# Substitutions in a minibinder against a DUF1540 domain-containing protein

The target is a DUF1540 domain-containing protein.

Target sequence: MPKVSCSVESCYYNNSSVCQAEKLQVGGEGASITEATYCESYTSKQNARNAIEQVGYPGQTETICCDVNTCMYNSGWKCSLNEIEISSLCNVSNYAHTDCLSFERNS

Starting binder sequence: DGDEDIEELIEQYQEAKIALIEMYRREDSRGAERFIRFVERAIQRLERLIERASPANKRKLRRLREHFQAMLREVIKKFLQ

Predicted starting complex, target first:
């Protein structure tokens, strides 16, 4: 089971800095810098409260899906790492404010 | 207040990041020159704040400047012909 370390405390899925989204989606197709990657699964606690049926319940992360086809760890649109880190510079209110810190560009 | 300036720069970084992501998603370079001017102004402001900041704040502001600079270089390289 992959581990997702995440500093984004405002996310519904964050539990003590560990992501509990069963299927995590990382976005940023074509990104050549970390700043163009993001966690698409980010869900604010407010939005989760408002749309509980559309938001999956927290659980152990089973899969890291990834659209960042330019990352050396992307294999078949999934992350091949056993542990990744999601972070942000600031308070997050939008998925775009997040970054995948484990991103490494293919040469 | 100095903290207000830092908070505003963080908001500008967030706006720039969203614009960068949209340029990638849509492969749309029409806003690239405006993006560059916006980010260059933010970098200039950061350099003035860094000069007067405490050591801890200097590190945070330098990291923010590095993120702006990375985005600037990327837009110049990829979205300006």
């Amino acid at each position: 089971m992959p581990k997702v370390s995440c500093s984004v405390e405002s996310c519904y899925y964050n539990n003590s800095s560990v992501c509990q989204a069963e299927k995590l989606q990382v976005g940023g197709e074509g990104a050549s810098i970390t700043e163009a990657t993001y966690c698409e699964s980010y869900t604010s606690k407010q939005n989760a409260r408002n749309a509980i049926e559309q938001v999956g319940y927290p659980g152990q992360t089973e899969t890291i899906c990834c659209d960042v086809n330019t990352c050396m760890y992307n294999s078949g649109w999934k992350c091949s790492l056993n542990e990744i880190e999601i972070s942000s510079l600031c308070n997050v209110s939008n998925y775009a404010h997040t970054d995948c810190l484990s991103f490494e560009r293919n040469s | 207040d100095g903290d207000e300036d830092i908070e505003e720069l963080i908001e500008q970084y967030q706006e720039a990041k969203i614009a960068l992501i949209e340029m990638y998603r849509r492969e749309d370079s029409r806003g690239a020159e405006r993006f560059i001017r916006f980010v260059e102004r933010a970098i200039q402001r950061l350099e003035r704040l860094i000069e007067r900041a405490s050591p801890a704040n200097k590190r945070k502001l330098r990291r923010l400047r590095e993120h702006f600079q990375a985005m600037l270089r990327e837009v110049i390289k990829k979205f300006l012909q």

All structures and binding effects described here come from computation rather than measurement.

## R25K

Does R25K make the binder stick better to the target? Yes, predicted binding improves, and this variant replaces the starting design as the reference, the best design so far. In the binder's first helix, arginine hydrogen-bonds to target Y38 and Y95, while lysine keeps only the Y95 bond. These contacts do not explain the gain.

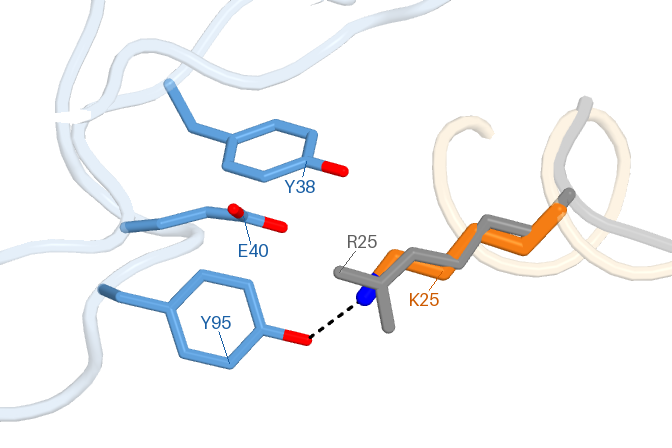
R25K near target Y38, E40 and Y95, with the old side chain gray, the new one orange and target residues blue. These views use one predicted model apiece and draw its polar contacts as dashes; the discussion ignores those that don't recur across predictions.

## Q14D

Does Q14D cost anything in binding? Yes, predicted binding falls, so the reference stands. This first-helix glutamine hydrogen-bonds to the backbone of target N91. Aspartate lies against target C90 and H97 but loses that bond, perhaps because it lacks an amide to donate a hydrogen.

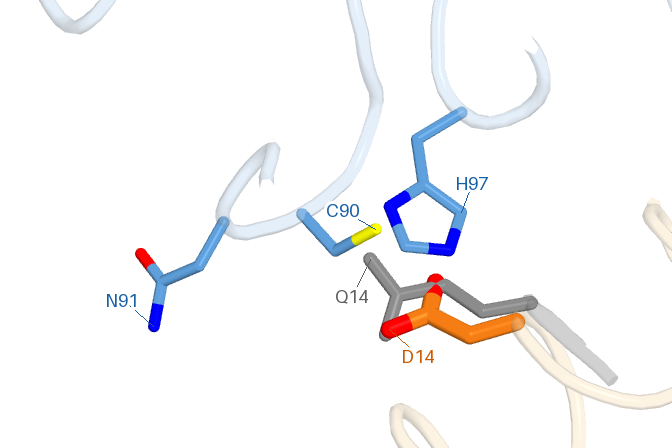
Q14D beside target C90, N91 and H97.

## I10E

Would I10E compromise the binder's hold? Unlikely: the hold is predicted to tighten, and the variant becomes the reference. Both side chains rest against target C90 from the first helix. Binder H67 gains contact with target E35, but no local change clearly accounts for the improvement.

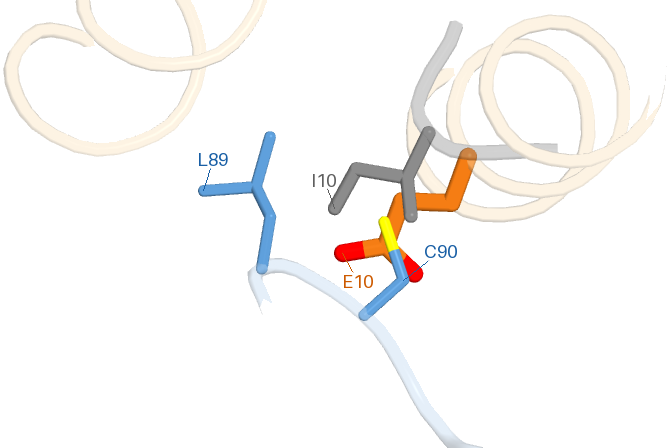
I10E beside target L89 and C90.

## Y24I and A70R

Is the variant with Y24I and A70R stronger or weaker than the reference? It is predicted to be stronger, and both substitutions carry forward. On the first helix, I24 keeps tyrosine's contact with target G30 but gives up A31 and A36. On the third, A70 only grazes target I33 and E35, whereas arginine lies against E35 and forms a salt bridge. That charge pairing plausibly helps, though neither substitution is tested alone.

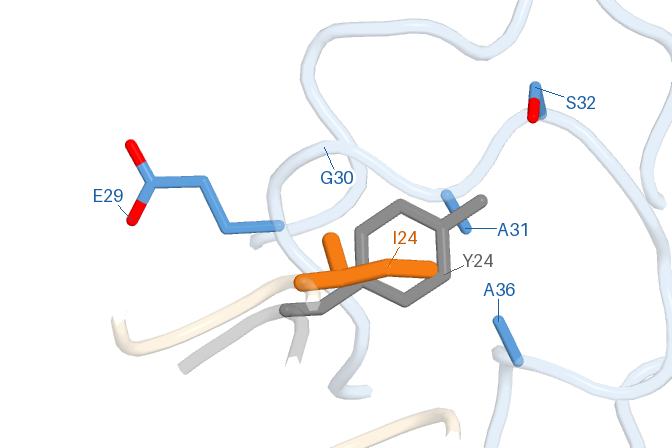
Y24I near target G30, A31 and A36.

## M71V

Does M71V help the binder stick? No, predicted binding worsens, and methionine stays. Both residues contact target E35 from the third helix, while binder K17 loses contact with target A96. Valine is shorter and less suited to a helix, which may matter, but the contacts leave the cause unclear.

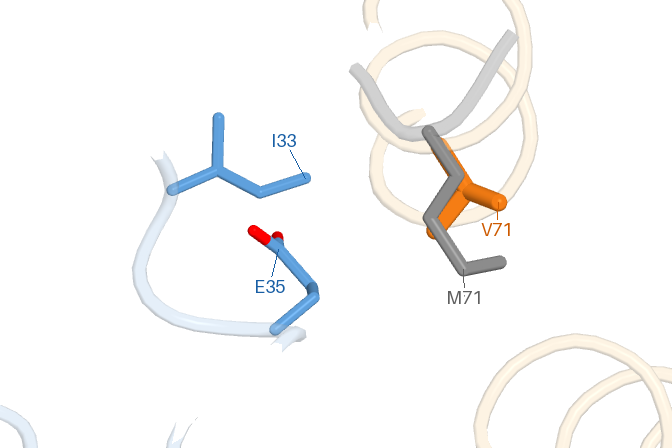
M71V beside target I33 and E35.

## Y13F, I24M and K78R

Is there a binding cost to combining Y13F, I24M and K78R? Yes, computed binding weakens, and none is kept. Binder F13 retains target L89 and adds E35, M24 trades target G30 for A36, and R78 preserves the bond to the target G30 backbone. Meanwhile, binder K17 loses its hydrogen bonds to the backbone of target E35 and T37. That disturbance may contribute, but cannot be traced to one substitution.

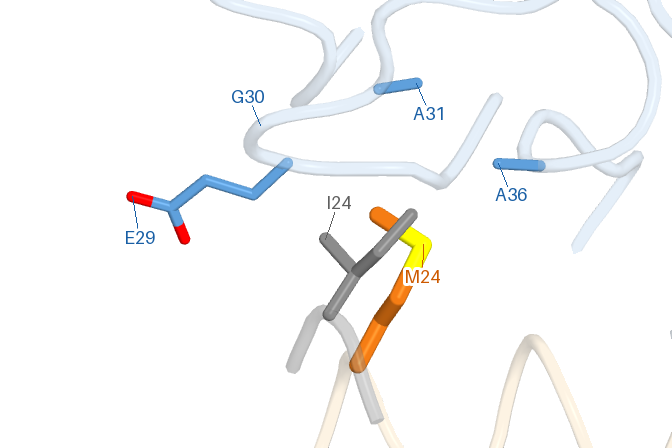
I24M near target G30, A31 and A36.

## E10S, L64S and K78L

Would E10S, L64S and K78L loosen the hold? Yes, it is predicted to be far weaker, so the reference is unchanged. Binder S10 keeps contact with target C90 and adds a hydrogen bond to the N91 backbone. On the third helix, however, S64 gives up most of leucine's contact with target L89, and L78 cannot make lysine's bond to the target G30 backbone. These losses may outweigh the new bond.

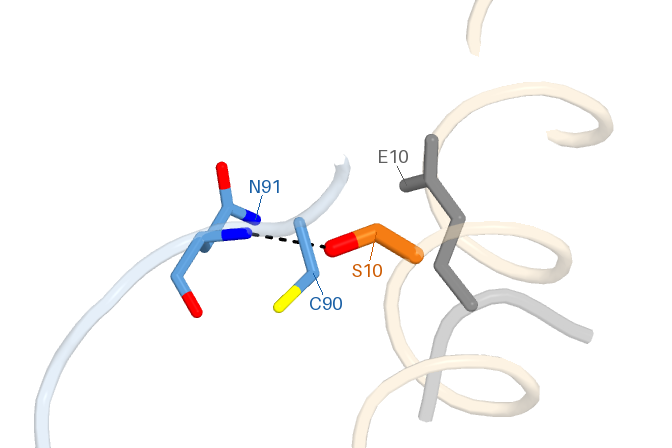
E10S beside target C90 and N91.

## I21L

Which better describes the I21L variant, a stronger binder or a weaker one? A much weaker one by prediction, so isoleucine stays. Both isomers sit against target A36, Y38 and A96 from the first helix. Yet binder K17, one turn away, loses its bond to the target E35 backbone and its packing against E35 and H97. Leucine's different branching may fit this patch in a way that unsettles the lysine.

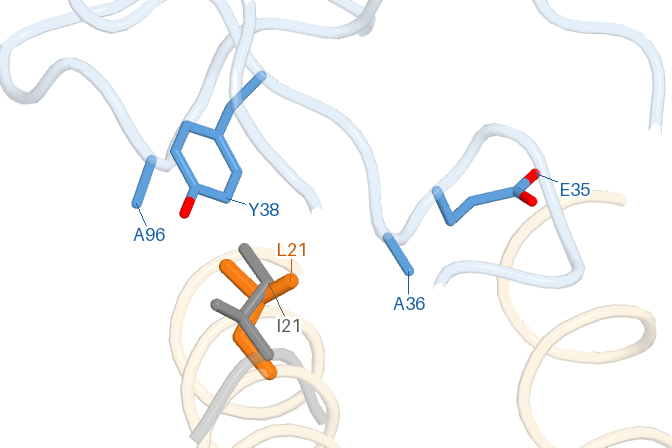
I21L among target A36, Y38 and A96.

## L20F

Does L20F improve the binder's grip? No, predicted binding stays roughly where it was, and the reference keeps leucine. The larger ring on the first helix retains target E35 and A36 and also reaches I33. Gains may be offset elsewhere, since binder K17 loses its bond to the target T37 backbone and binder I24 leaves target G30.

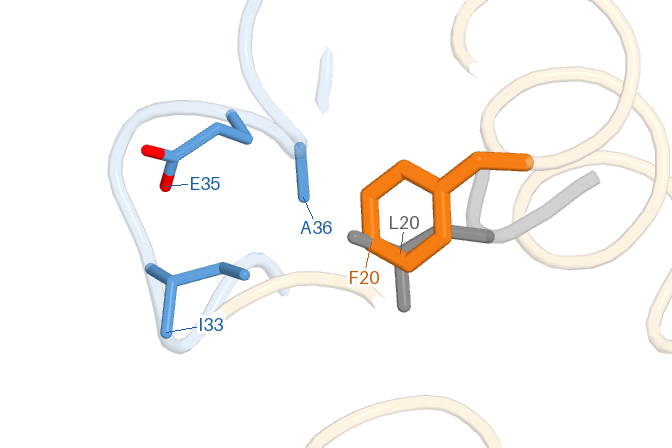
L20F beside target I33, E35 and A36.

## L20F, M71G and K78E

Do L20F, M71G and K78E cost any binding? Yes, the predicted loss is large, and the variant is dropped. It cannot be placed reliably on the target, so its contacts are unknown. Since L20F alone is about neutral, suspicion falls on the other two. Glycine removes a side chain that contacts target E35 and may destabilize the helix, while glutamate cannot donate lysine's hydrogen bond to the target G30 backbone.

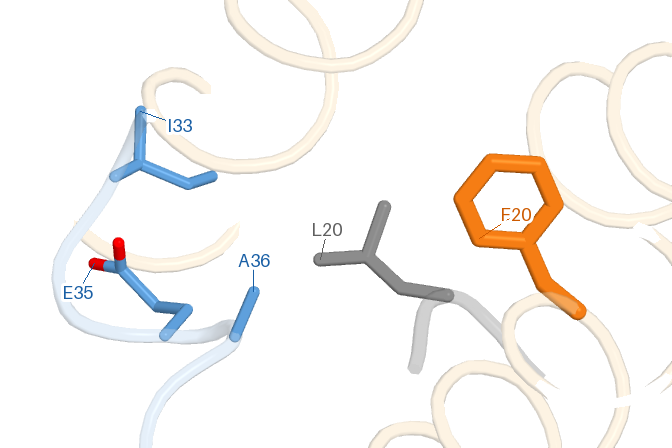
L20F near target I33, E35 and A36, with the variant overlaid on the reference pose.

## R63K

Is R63K likely to compromise the hold? No, the predicted hold is about the same, and the reference keeps arginine. Either side chain leans on target L89 from the third helix, which suggests that the hydrocarbon stretch they share is enough here.

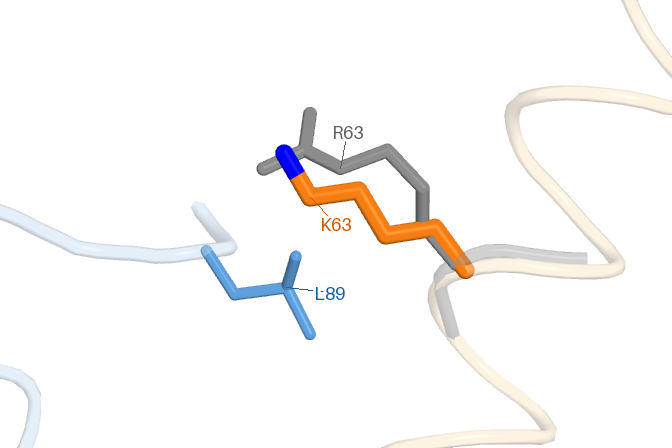
R63K beside target L89.

## I21D

Is the I21D variant a stronger or a weaker binder? It is predicted to be far weaker and is set aside. Its position on the target is uncertain, so no new contacts can be described. Replacing isoleucine against target A36, Y38 and A96 probably sacrifices nonpolar packing and puts a charge where it is costly to bury.

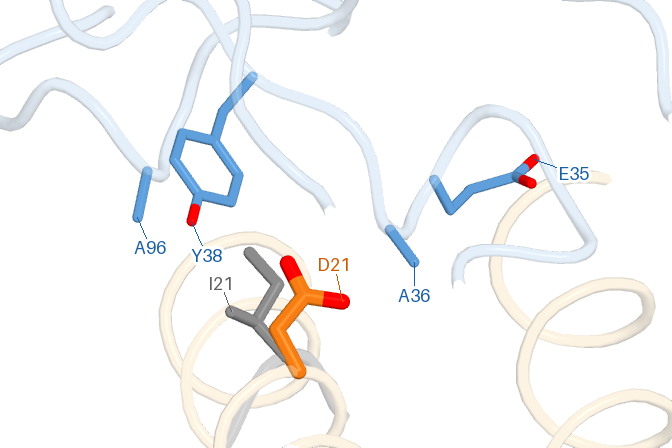
I21D near target A36, Y38 and A96, with the variant overlaid on the reference pose.

## Y13F and R70K

Do Y13F and R70K make the binder stick better? No, modelled binding is worse, and neither carries forward. Binder F13 keeps target L89 and adds C90, and K70 retains the salt bridge with target E35. Binder K17 loses contact with target A96, but that also happens with the neutral L20F, so the contacts offer little explanation.

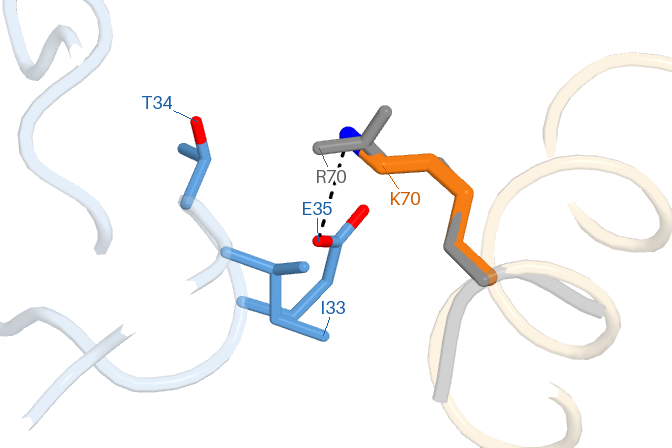
R70K beside target I33, T34 and E35.

## D1S, Q14N and S29G

Do D1S, Q14N and S29G come at a cost in binding? No, predicted binding improves, and the variant becomes the reference. Binder positions 1 and 29 lie in loops, with no lasting target contact before or after. N14 keeps glutamine's bond to the target N91 backbone and its contact with H97. It gives up target C90, which binder Y13 now touches. The contrast with Q14D suggests that a neutral amide suits this site, although the gain cannot be assigned to Q14N alone.

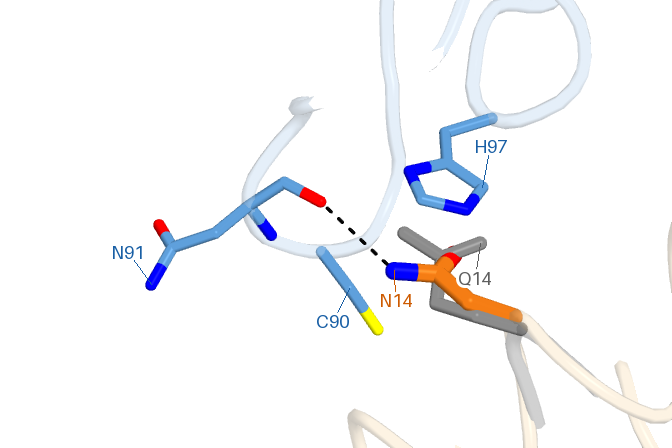
Q14N beside target C90, N91 and H97.

## E10V, Y13H and I21Y

Would E10V, Y13H and I21Y weaken the hold? Yes, a far weaker hold is expected, and the reference stands. No dependable bound arrangement emerges. In the reference, binder E10 touches target C90, Y13 covers target L89 and C90, and I21 meets target A36, Y38 and A96. Tyrosine may be too bulky where even leucine fares poorly, but the other substitutions could contribute.

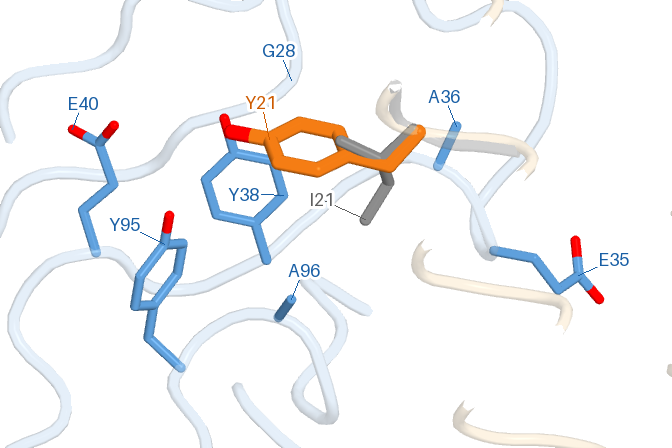
I21Y near target A36, Y38 and A96, with the variant overlaid on the reference pose.

## E10D, K17T and H67N

Does the variant with E10D, K17T and H67N bind more strongly or more weakly? Far more weakly, the prediction says, and it is discarded. Its placement is too uncertain to assign contacts. In the reference, binder K17 hydrogen-bonds to the backbone of target E35, T37, A96 and T98 and pairs with the charge of D99. Short, neutral threonine is unlikely to replace that network. Changing binder E10, against target C90, and binder H67, bonded to target E35, may add to the loss.

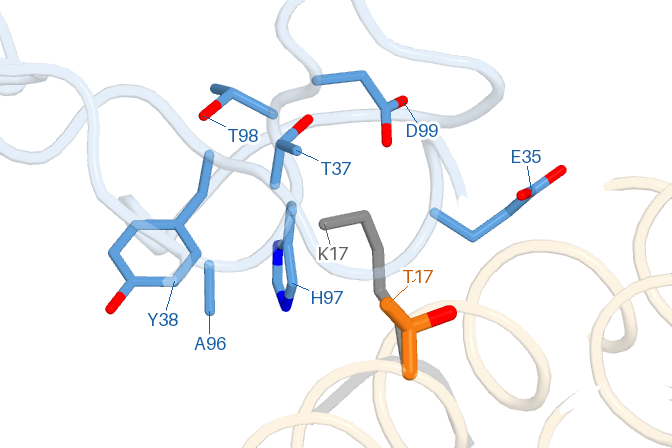
K17T near target E35, T37, A96, T98 and D99, with the variant overlaid on the reference pose.

## K17M, L20M and I21Y

Do K17M, L20M and I21Y improve binding? No, predicted binding is much worse, and none is kept. Again, the complex cannot be modelled with confidence. M17 has much of lysine's length but lacks its charge and hydrogen-bond donors. The other substitutions alter residues that sit around target A36, so both polar anchoring and shape fit may suffer.

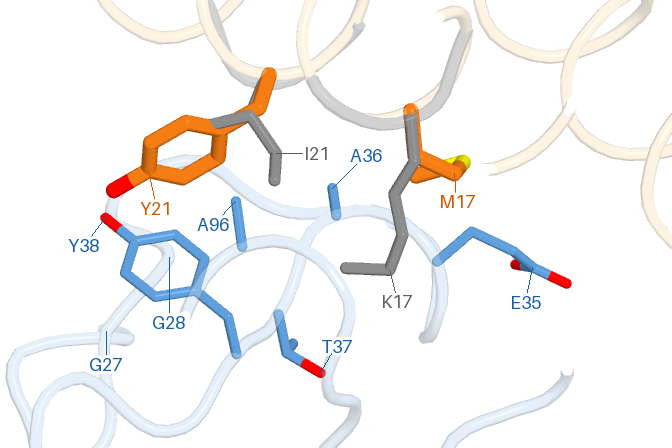
K17M and I21Y near target E35, A36, Y38 and A96, with the variant overlaid on the reference pose.

## The final design and what the target wants

The best design overall carries D1S, I10E, Q14N, Y24I, R25K, S29G and A70R, and is predicted to bind far better than the start.

Final binder sequence: SGDEDIEELEEQYNEAKIALIEMIKREDGRGAERFIRFVERAIQRLERLIERASPANKRKLRRLREHFQRMLREVIKKFLQ

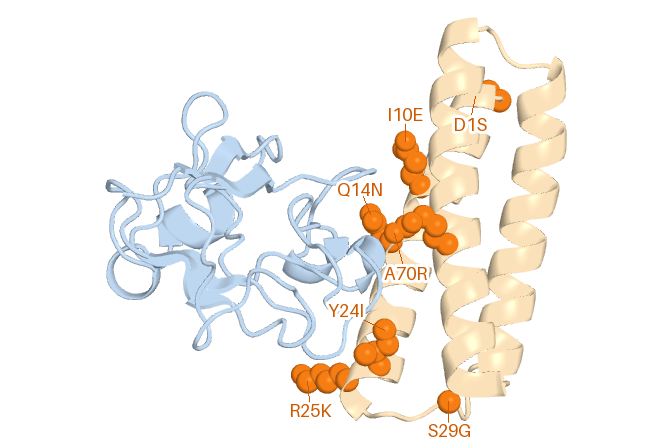
The final complex, with the target pale blue, the binder pale orange and side chains that differ from the start as orange spheres.

The predictions favor an interface carried by the binder's first and third helices. On the first, they favor lysine at 17, reaching the target backbone and D99, and isoleucine at 21, fitted against target A36, Y38 and A96. Position 14 suits a neutral amide that bonds to the target N91 backbone. Glutamate does better than isoleucine at 10, and position 20 accepts leucine or phenylalanine.

On the third helix, the favored design surrounds target E35 with binder H67 for hydrogen bonding, R70 for charge pairing and M71 for packing. Binder L64 and either arginine or lysine at 63 join Y13 in covering target L89, while binder K78 donates a hydrogen bond to the target G30 backbone.

Single substitutions argue against leucine or aspartate at 21, aspartate at 14 and valine at 71. Replacing binder Y13, K17 or K78 also accompanies weaker predicted binding, though these are tested only in combinations.